# Designing a minibinder against a Kribbella CdiI immunity protein

The surface in question belongs to a CdiI immunity protein domain-containing protein from Kribbella. It is a patchwork of helices and loops, with hydrophobic, polar and charged side chains close together. The binder is a helical minibinder of 87 residues.

Target sequence: MTEEIHVSYSGEYWLKHSDAPFATFLAVVQSHLHSEADPDNFAALKRRAQSDRPDDAELQTFRSELSRLLAGDREGLPSDAIGLAADGDDWSTDDEFLLWLWQQLYPNEPVPSGQ

Starting binder: ERRERRERRERYRRNWVPYLRGSLEVVEEEIRRRGLSLDPTEEDYERLEDIVIRRLGLGELPRDFVRKVIRAVFRVLRREARRRRRQ

Structure prediction before any mutation:
């Protein structure tokens, strides 16, 4: 193994490690919210979230990971990972983005909190 | 079936992340083999497009989409190189 080319570093680790912490959350964010994503994808994500289908395993994992992030569990998450996945221009902090995202996708549910 | 082929050609727009993942692996391998710069020339891009299309079976996708994915790969690689220099 040649260590001179390290291509899956901190903020974008999940591109090479689909089973790493929060990898599903970051992949869903990038596929639906990134500036390169199809403009209709966020509306589609909202419909997936509102359908709440138990057989939508990707979205069930996504919801669980988003809940953990909002509750303060960031173990294994580099500080720039969310910003890189979202390509975010509209939020000052990750917390603002995460809260906005929950409220868009699960508007009739309390915001998760850590205990 | 014609519907299935159309849907396959349009699916890349809905979820580009698998193409980014696959292209990252291919481009990394080419950089190692040929010593490519992280600031590639137009000729480098054209060659990388051919390689990525061939290796990942993307002949039915628009070439400009493949170019966009490869540009994103280089953005990832340049960001990681900058982080390594700061550490």
């Amino acid at each position: 193994m040649t260590e001179e080319i390290h291509v899956s570093y901190s903020g974008e680790y999940w591109l090479k490690h689909s089973d790493a912490p929060f990898a599903t959350f970051l992949a869903v964010v990038q596929s639906h919210l990134h500036s390169e994503a199809d403009p209709d994808n966020f509306a589609a994500l909202k419909r997936r979230a509102q359908s709440d289908r138990p057989d939508d395993a990707e979205l069930q994992t996504f919801r669980s990971e988003l809940s953990r992030l909002l509750a303060g569990d960031r173990e294994g998450l580099p500080s720039d990972a969310i910003g890189l996945a979202a390509d975010g221009d509209d939020w000052s902090t990750d917390d603002e983005f995460l809260l906005w995202l929950w409220q868009q996708l699960y508007p009739n549910e309390p915001v998760p909190s850590g205990q | 079936e014609r519907r299935e082929r159309r849907e396959r050609r349009e699916r890349y727009r809905r979820n580009w992340v698998p193409y980014l993942r696959g292209s990252l692996e291919v481009v990394e391998e080419e950089i190692r083999r040929r010593g490519l710069s992280l600031d590639p020339t137009e000729e480098d891009y054209e060659r990388l497009e051919d390689i990525v299309i061939r290796r990942l079976g993307l002949g039915e996708l628009p070439r400009d989409f493949v170019r966009k994915v490869i540009r994103a790969v280089f953005r990832v690689l340049r960001r990681e190189a900058r982080r390594r220099r700061r550490q």

Every structure and binding effect described here is computed, and none is measured. Substitutions always refer to the binder. Each mutant is made from, and compared with, the working design, meaning the best so far. At first that is the starting binder, which the modelling cannot place reliably on the target.

## Binder helices 1 and 3

Would L24->E + V76->F + R84->L change how the binder holds the target?

Prediction: yes, it binds more weakly. Helix 1 gains an acid and helix 3 two hydrophobic side chains. Neither design docks convincingly, so contacts cannot explain the drop.

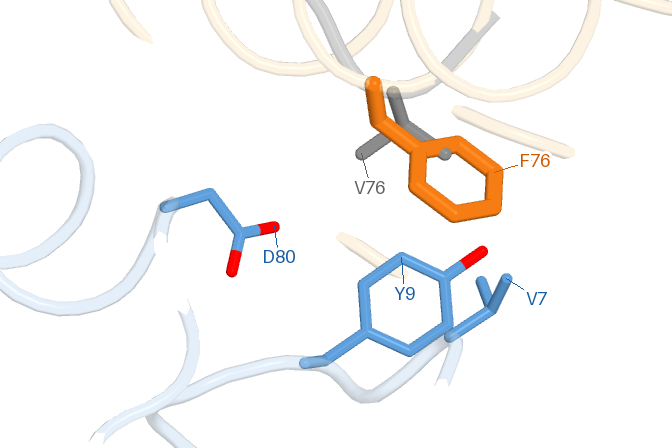
V76->F near target V7, Y9 and D80, with the old binder laid onto the new pose; old side chains are gray, new ones orange and target residues blue. Only one of the repeated predictions is pictured each time, with dashes for its possible hydrogen bonds; some don't hold up in repeat predictions, and the text doesn't count them.

Can I order E28->Y + R32->M + L77->M + E80->W without worrying about losing binding?

Prediction: no, binding likely drops. Three charges give way to large neutral side chains, but the placement stays uncertain and the cause unknown.

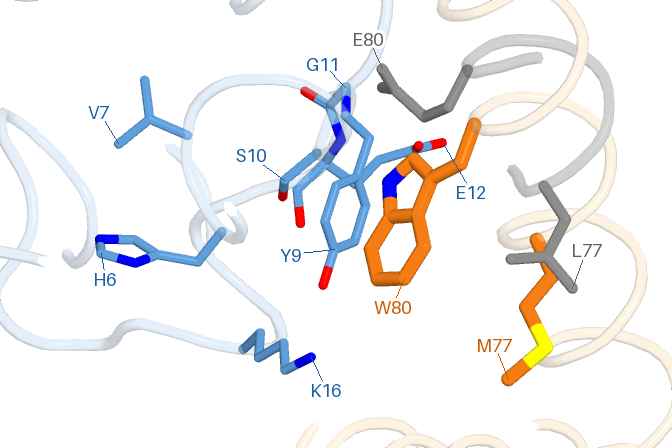
E80->W and L77->M near target H6, Y9, E12 and K16.

True or false: R21->F would cost the binder some binding.

Prediction: true, some is lost. An aromatic ring replaces a flexible cation on helix 1, with no dependable pose to show why that hurts.

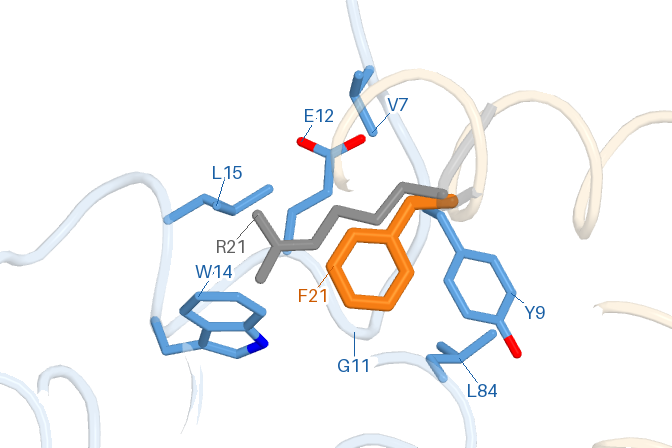
R21->F near target W14, L15 and L84, with the old binder laid onto the new pose.

My budget only covers mutants that improve binding. Does R83->E qualify?

Prediction: it doesn't; binding is about flat. Reversing this helix 3 charge leaves the docking unresolved, and the starting binder remains the working design.

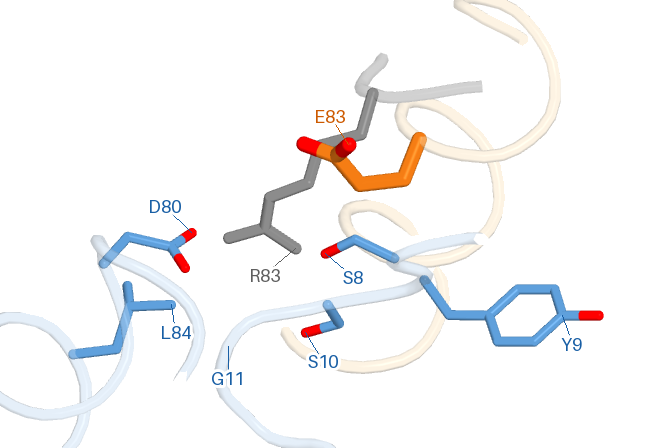
R83->E near target Y9, S10, D80 and L84.

How do R13->N + W16->F + R71->K + R75->K affect the thermodynamic favourability of binding?

Prediction: it goes up, and this mutant becomes the working design. A well-defined pose emerges. On helix 1, N13 hydrogen-bonds to target N41, and F16 rests against target S31 and H34. On helix 3, K75 hydrogen-bonds to target S35 and forms a salt bridge with D87, while K71 grazes target E36. Smaller side chains may let the helices settle, though no substitution can be credited individually.

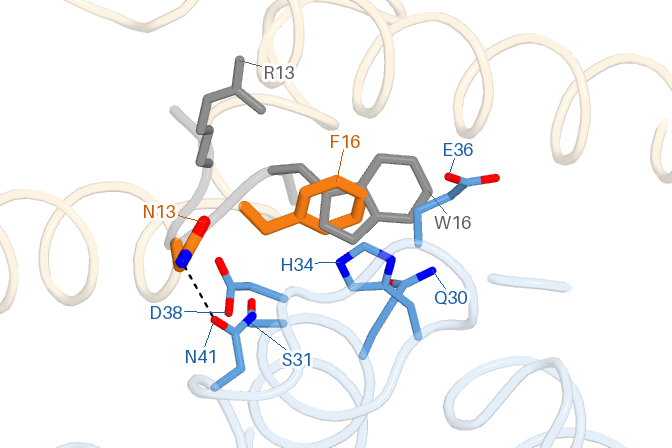
W16->F and R13->N near target S31, H34, D38 and N41.

## Helix 1 and the surface around target L15 and S31

Would L20->T make any difference to binding?

Prediction: yes, binding is much weaker. Binder L20 lies against target L15, and with threonine the pose becomes uncertain. The shorter, more polar side chain probably cannot maintain that hydrophobic contact.

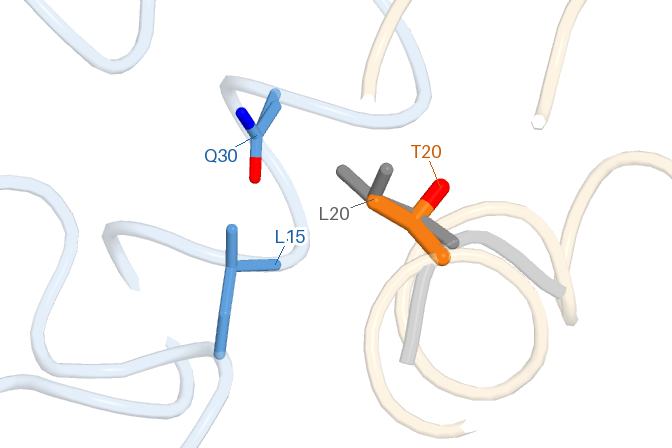
L20->T near target L15 and Q30.

Is N13->R + V17->I + L20->I + K68->R safe to order?

Prediction: no, binding likely falls sharply. No reliable pose remains. The substitutions disturb N13's hydrogen bond to target N41, V17's fit against target A27, Q30 and S31, L20's contact with target L15, and K68's hydrogen bond to the target E36 backbone. Any could be responsible.

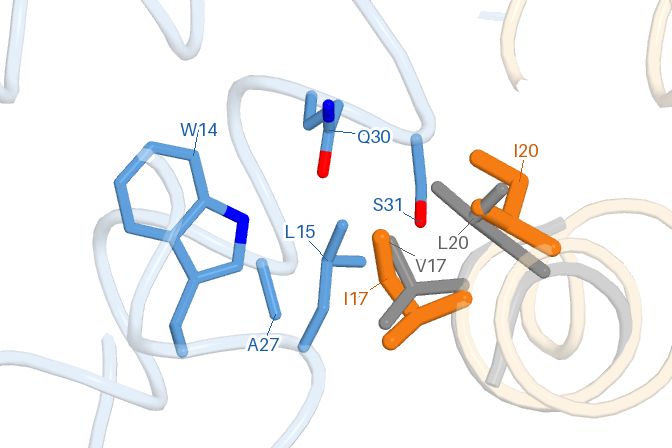
V17->I and L20->I near target L15, A27, Q30 and S31.

True or false: N13->R + F16->Y + V17->P + K75->R would sacrifice binding.

Prediction: true, and the loss is large. The binder no longer docks reliably. Proline may distort helix 1 beside target S31, and the other three substitutions enlarge side chains that already had partners.

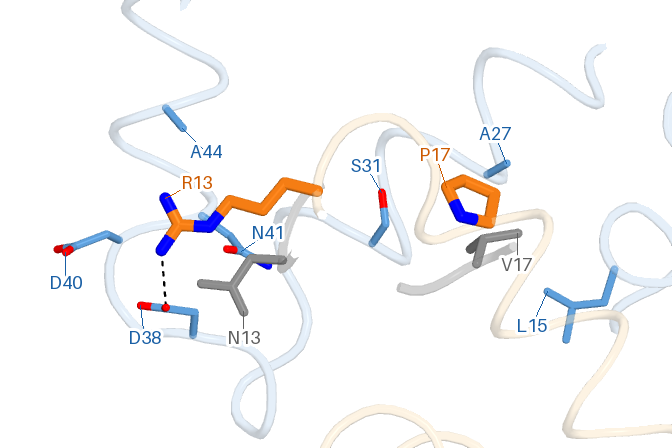
N13->R and V17->P near target A27, S31, D38 and N41.

If I only pay for improvements, does R14->Y + L20->I + L24->Y make the cut?

Prediction: it doesn't; binding goes far down. Binder R14 touches the like-charged target R48, so replacing it looks attractive. But the mutant also reshapes L20 against target L15 and enlarges L24 beside target K16. The pose dissolves, hiding any benefit at position 14.

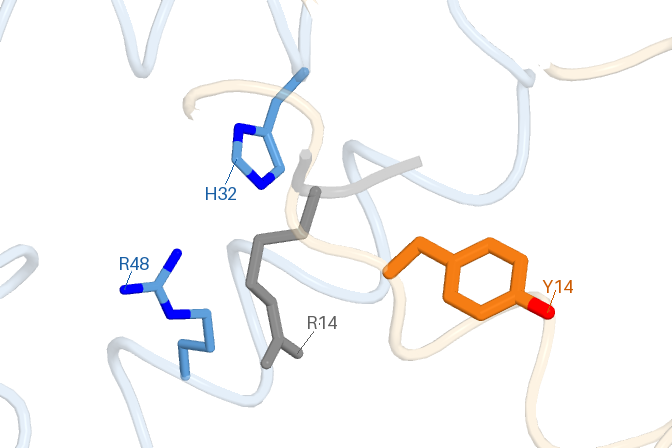
R14->Y near target H32 and R48.

What does R9->H + R21->I + R79->L do to the favourability of binding?

Prediction: it goes down steeply. Binder R9 and R79 formed salt bridges with target D38 and E12 respectively, and R21 hydrogen-bonded to the backbone of target W14 and L15. Giving up all these together may explain why no clear pose survives.

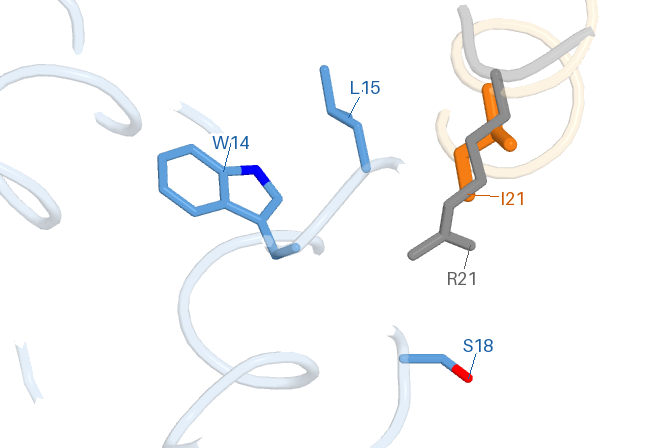
R21->I near target W14, L15 and S18.

Would F16->M + K68->E + K71->R bind any differently from the working design?

Prediction: yes, far more weakly. The placement becomes uncertain. Methionine removes the ring beside target H34, and E68 puts an acid where lysine touched the acidic target E36. Both are plausible causes, but neither is tested alone.

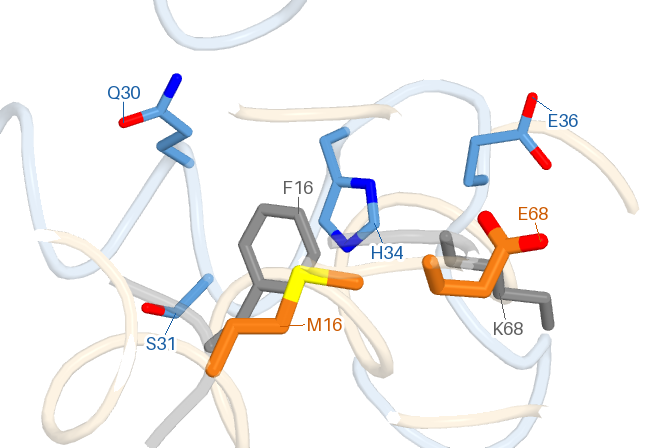
F16->M and K68->E near target S31, H34 and E36, with the mutant laid onto the earlier pose.

Can I order V17->T without risking binding?

Prediction: yes, binding should improve greatly, and this becomes the working design. Threonine is about valine's size and keeps its packing against target A27 and Q30, while also touching W14. Its hydroxyl brings hydrogen bonds to target Q30 and S31 and to the backbone of A27 and S31, which probably explains the gain. Nearby, binder N13 gains a hydrogen bond to target D38 and F16 reaches target Q30 and A37, although binder E10 leaves target A44.

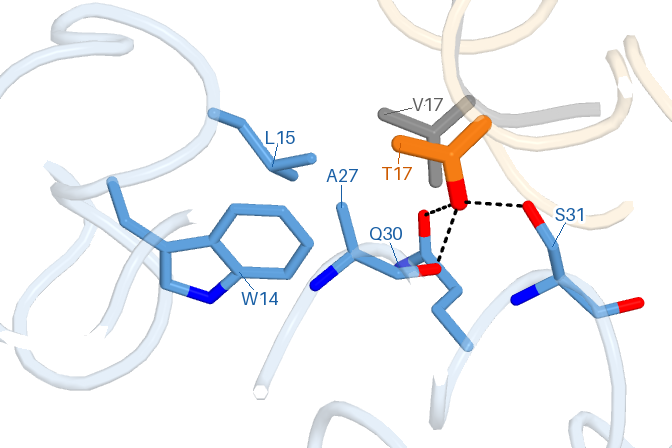
V17->T near target W14, A27, Q30 and S31.

## Helix 3 and the target's loops

True or false: V76->N would weaken binding.

Prediction: true, severely. Binder V76 nestles against target Y9, E12 and L15. Asparagine instead hydrogen-bonds to target Q30 and H34, suggesting that the binder has shifted. Binder R21 loses target W14, and L24 loses target K16. The new bonds apparently cannot repay the lost packing.

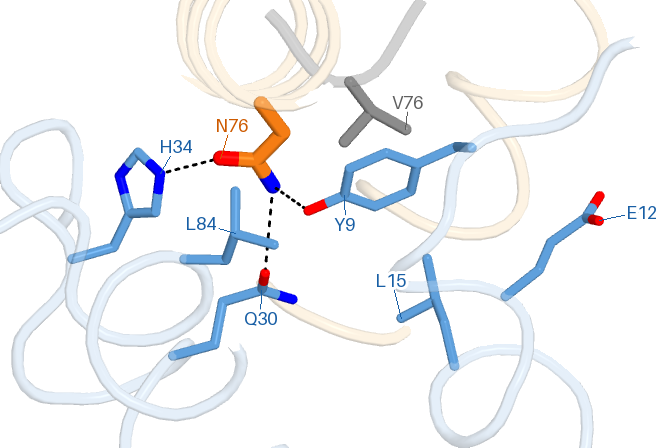
V76->N with target Y9, E12, L15, Q30 and H34.

With funds only for stronger binders, should I include E10->R + R14->Y + K68->L + R79->F?

Prediction: no; binding drops a long way. Binder E10 paired with target R47, so arginine there probably brings repulsion. F79 cannot keep R79's salt bridges to target E12 and D87. With the pose unresolved, the four effects cannot be separated.

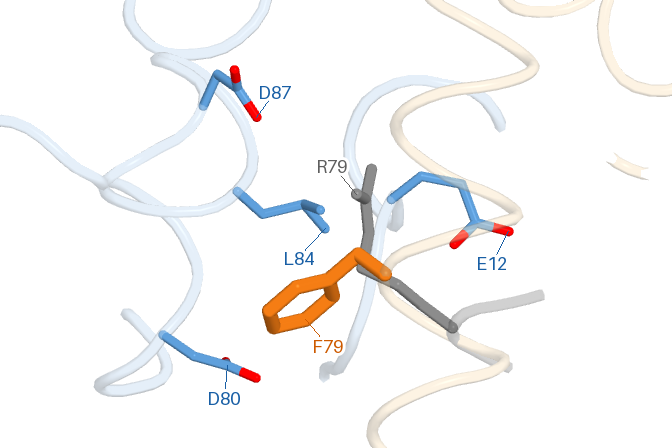
R79->F near target E12, L84 and D87.

How is the favourability of binding affected by F16->Y + V76->I + E80->V?

Prediction: it falls sharply. The docking becomes unreliable. Binder F16 is surrounded by target Q30, S31, H34, E36 and A37, so even an added hydroxyl may not fit. I76 adds bulk beside target L15, and V80 cannot reproduce E80's hydrogen bond to the target Y9 backbone.

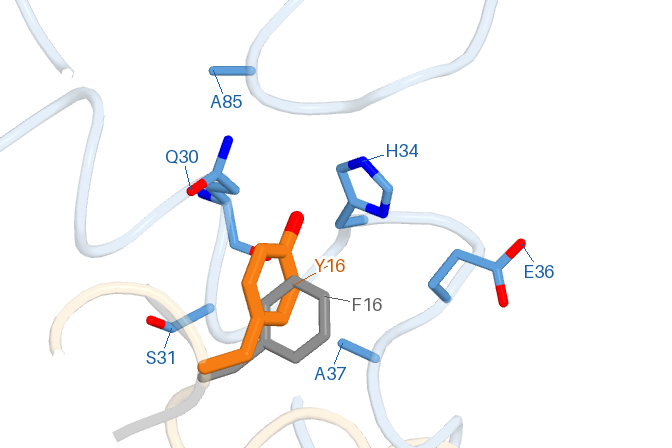
F16->Y near target Q30, H34, E36 and A37, with the mutant laid onto the earlier pose.

## Charged positions along both helices

Would R5->E + R21->I + K71->R alter binding?

Prediction: yes, it binds more strongly and becomes the working design. Binder R71 adds a salt bridge to target E36. I21 gives up arginine's backbone hydrogen bonds but stays against target L15, and binder E10 regains target A44. Position 5 has no lasting contact either way. R21->I and K71->R each appeared in an earlier weaker mutant, a reminder that a combination's result is no verdict on each member.

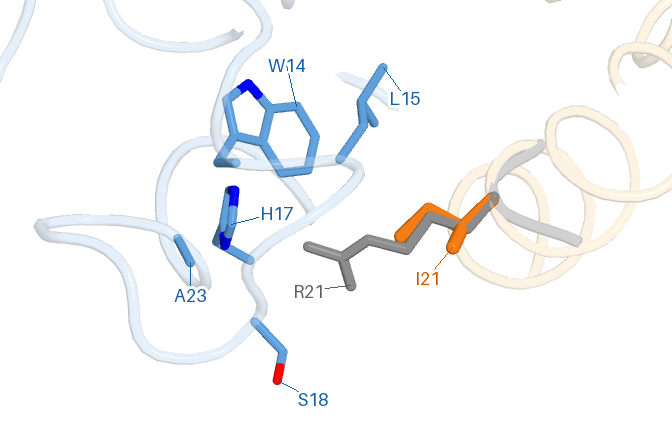
R21->I near target W14, L15 and S18.

Could I order K68->G + R71->D + V76->S and count on keeping binding?

Prediction: no, a large loss is likely. No dependable pose is found. G68 removes a side chain that touched target E36, D71 replaces a salt bridge to that residue with a like charge, and S76 offers little to pack against target L15.

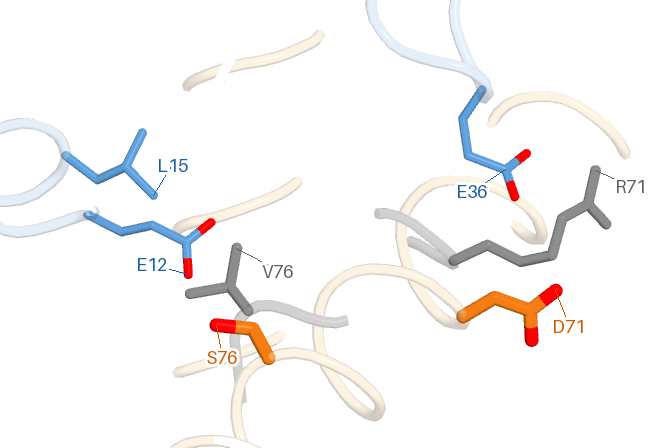
V76->S and R71->D near target E12, L15 and E36, with the mutant laid onto the earlier pose.

True or false: R9->Q would give up some binding.

Prediction: true, binding declines. Binder R9 forms salt bridges with target D38 and D40, whereas neutral glutamine finds no steady partner. The missing charge pairing is the likely cause.

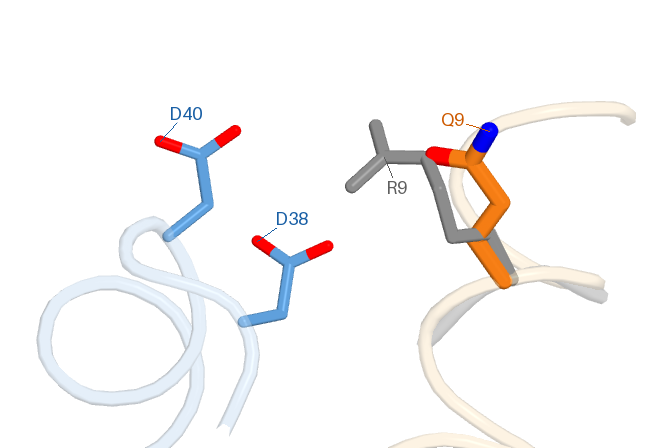
R9->Q near target D38 and D40.

## What this target wants from a binder

The best design overall carries R5->E + R13->N + W16->F + V17->T + R21->I + R75->K, with position 71 back at its original arginine. It has a well-defined modelled interface and is predicted to bind far better than the starting binder.

Final binder: ERREERERRERYNRNFTPYLIGSLEVVEEEIRRRGLSLDPTEEDYERLEDIVIRRLGLGELPRDFVRKVIRAVFKVLRREARRRRRQ

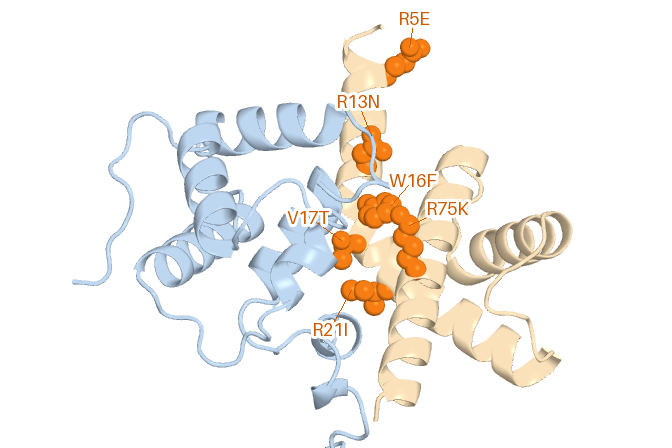
The final complex, with the target pale blue, the binder pale orange and side chains that differ from the start as orange spheres.

The predictions favor a small hydroxyl-bearing side chain at binder position 17, where threonine both packs and hydrogen-bonds around target A27, Q30 and S31. They also favor leucine at 20 and valine at 76 against target L15, and arginine at 9 facing target D38 and D40. Single substitutions support each of these.

With less certainty, they favor asparagine at 13 beside target D38 and N41, and phenylalanine at 16 beside target H34. The modelled interface also uses complementary charges: binder K68, R71, K75 and R79 face the acidic target loop residues E36, D87 and E12, while binder E10 and E28 pair with target R47 and K16.

The predictions argue against polar replacements at 20 and 76, and against removing the charge at 9. Acids facing target E36, proline at 17 and extra bulk at 13, 16 or 76 also look unpromising, although those were only tried in combination.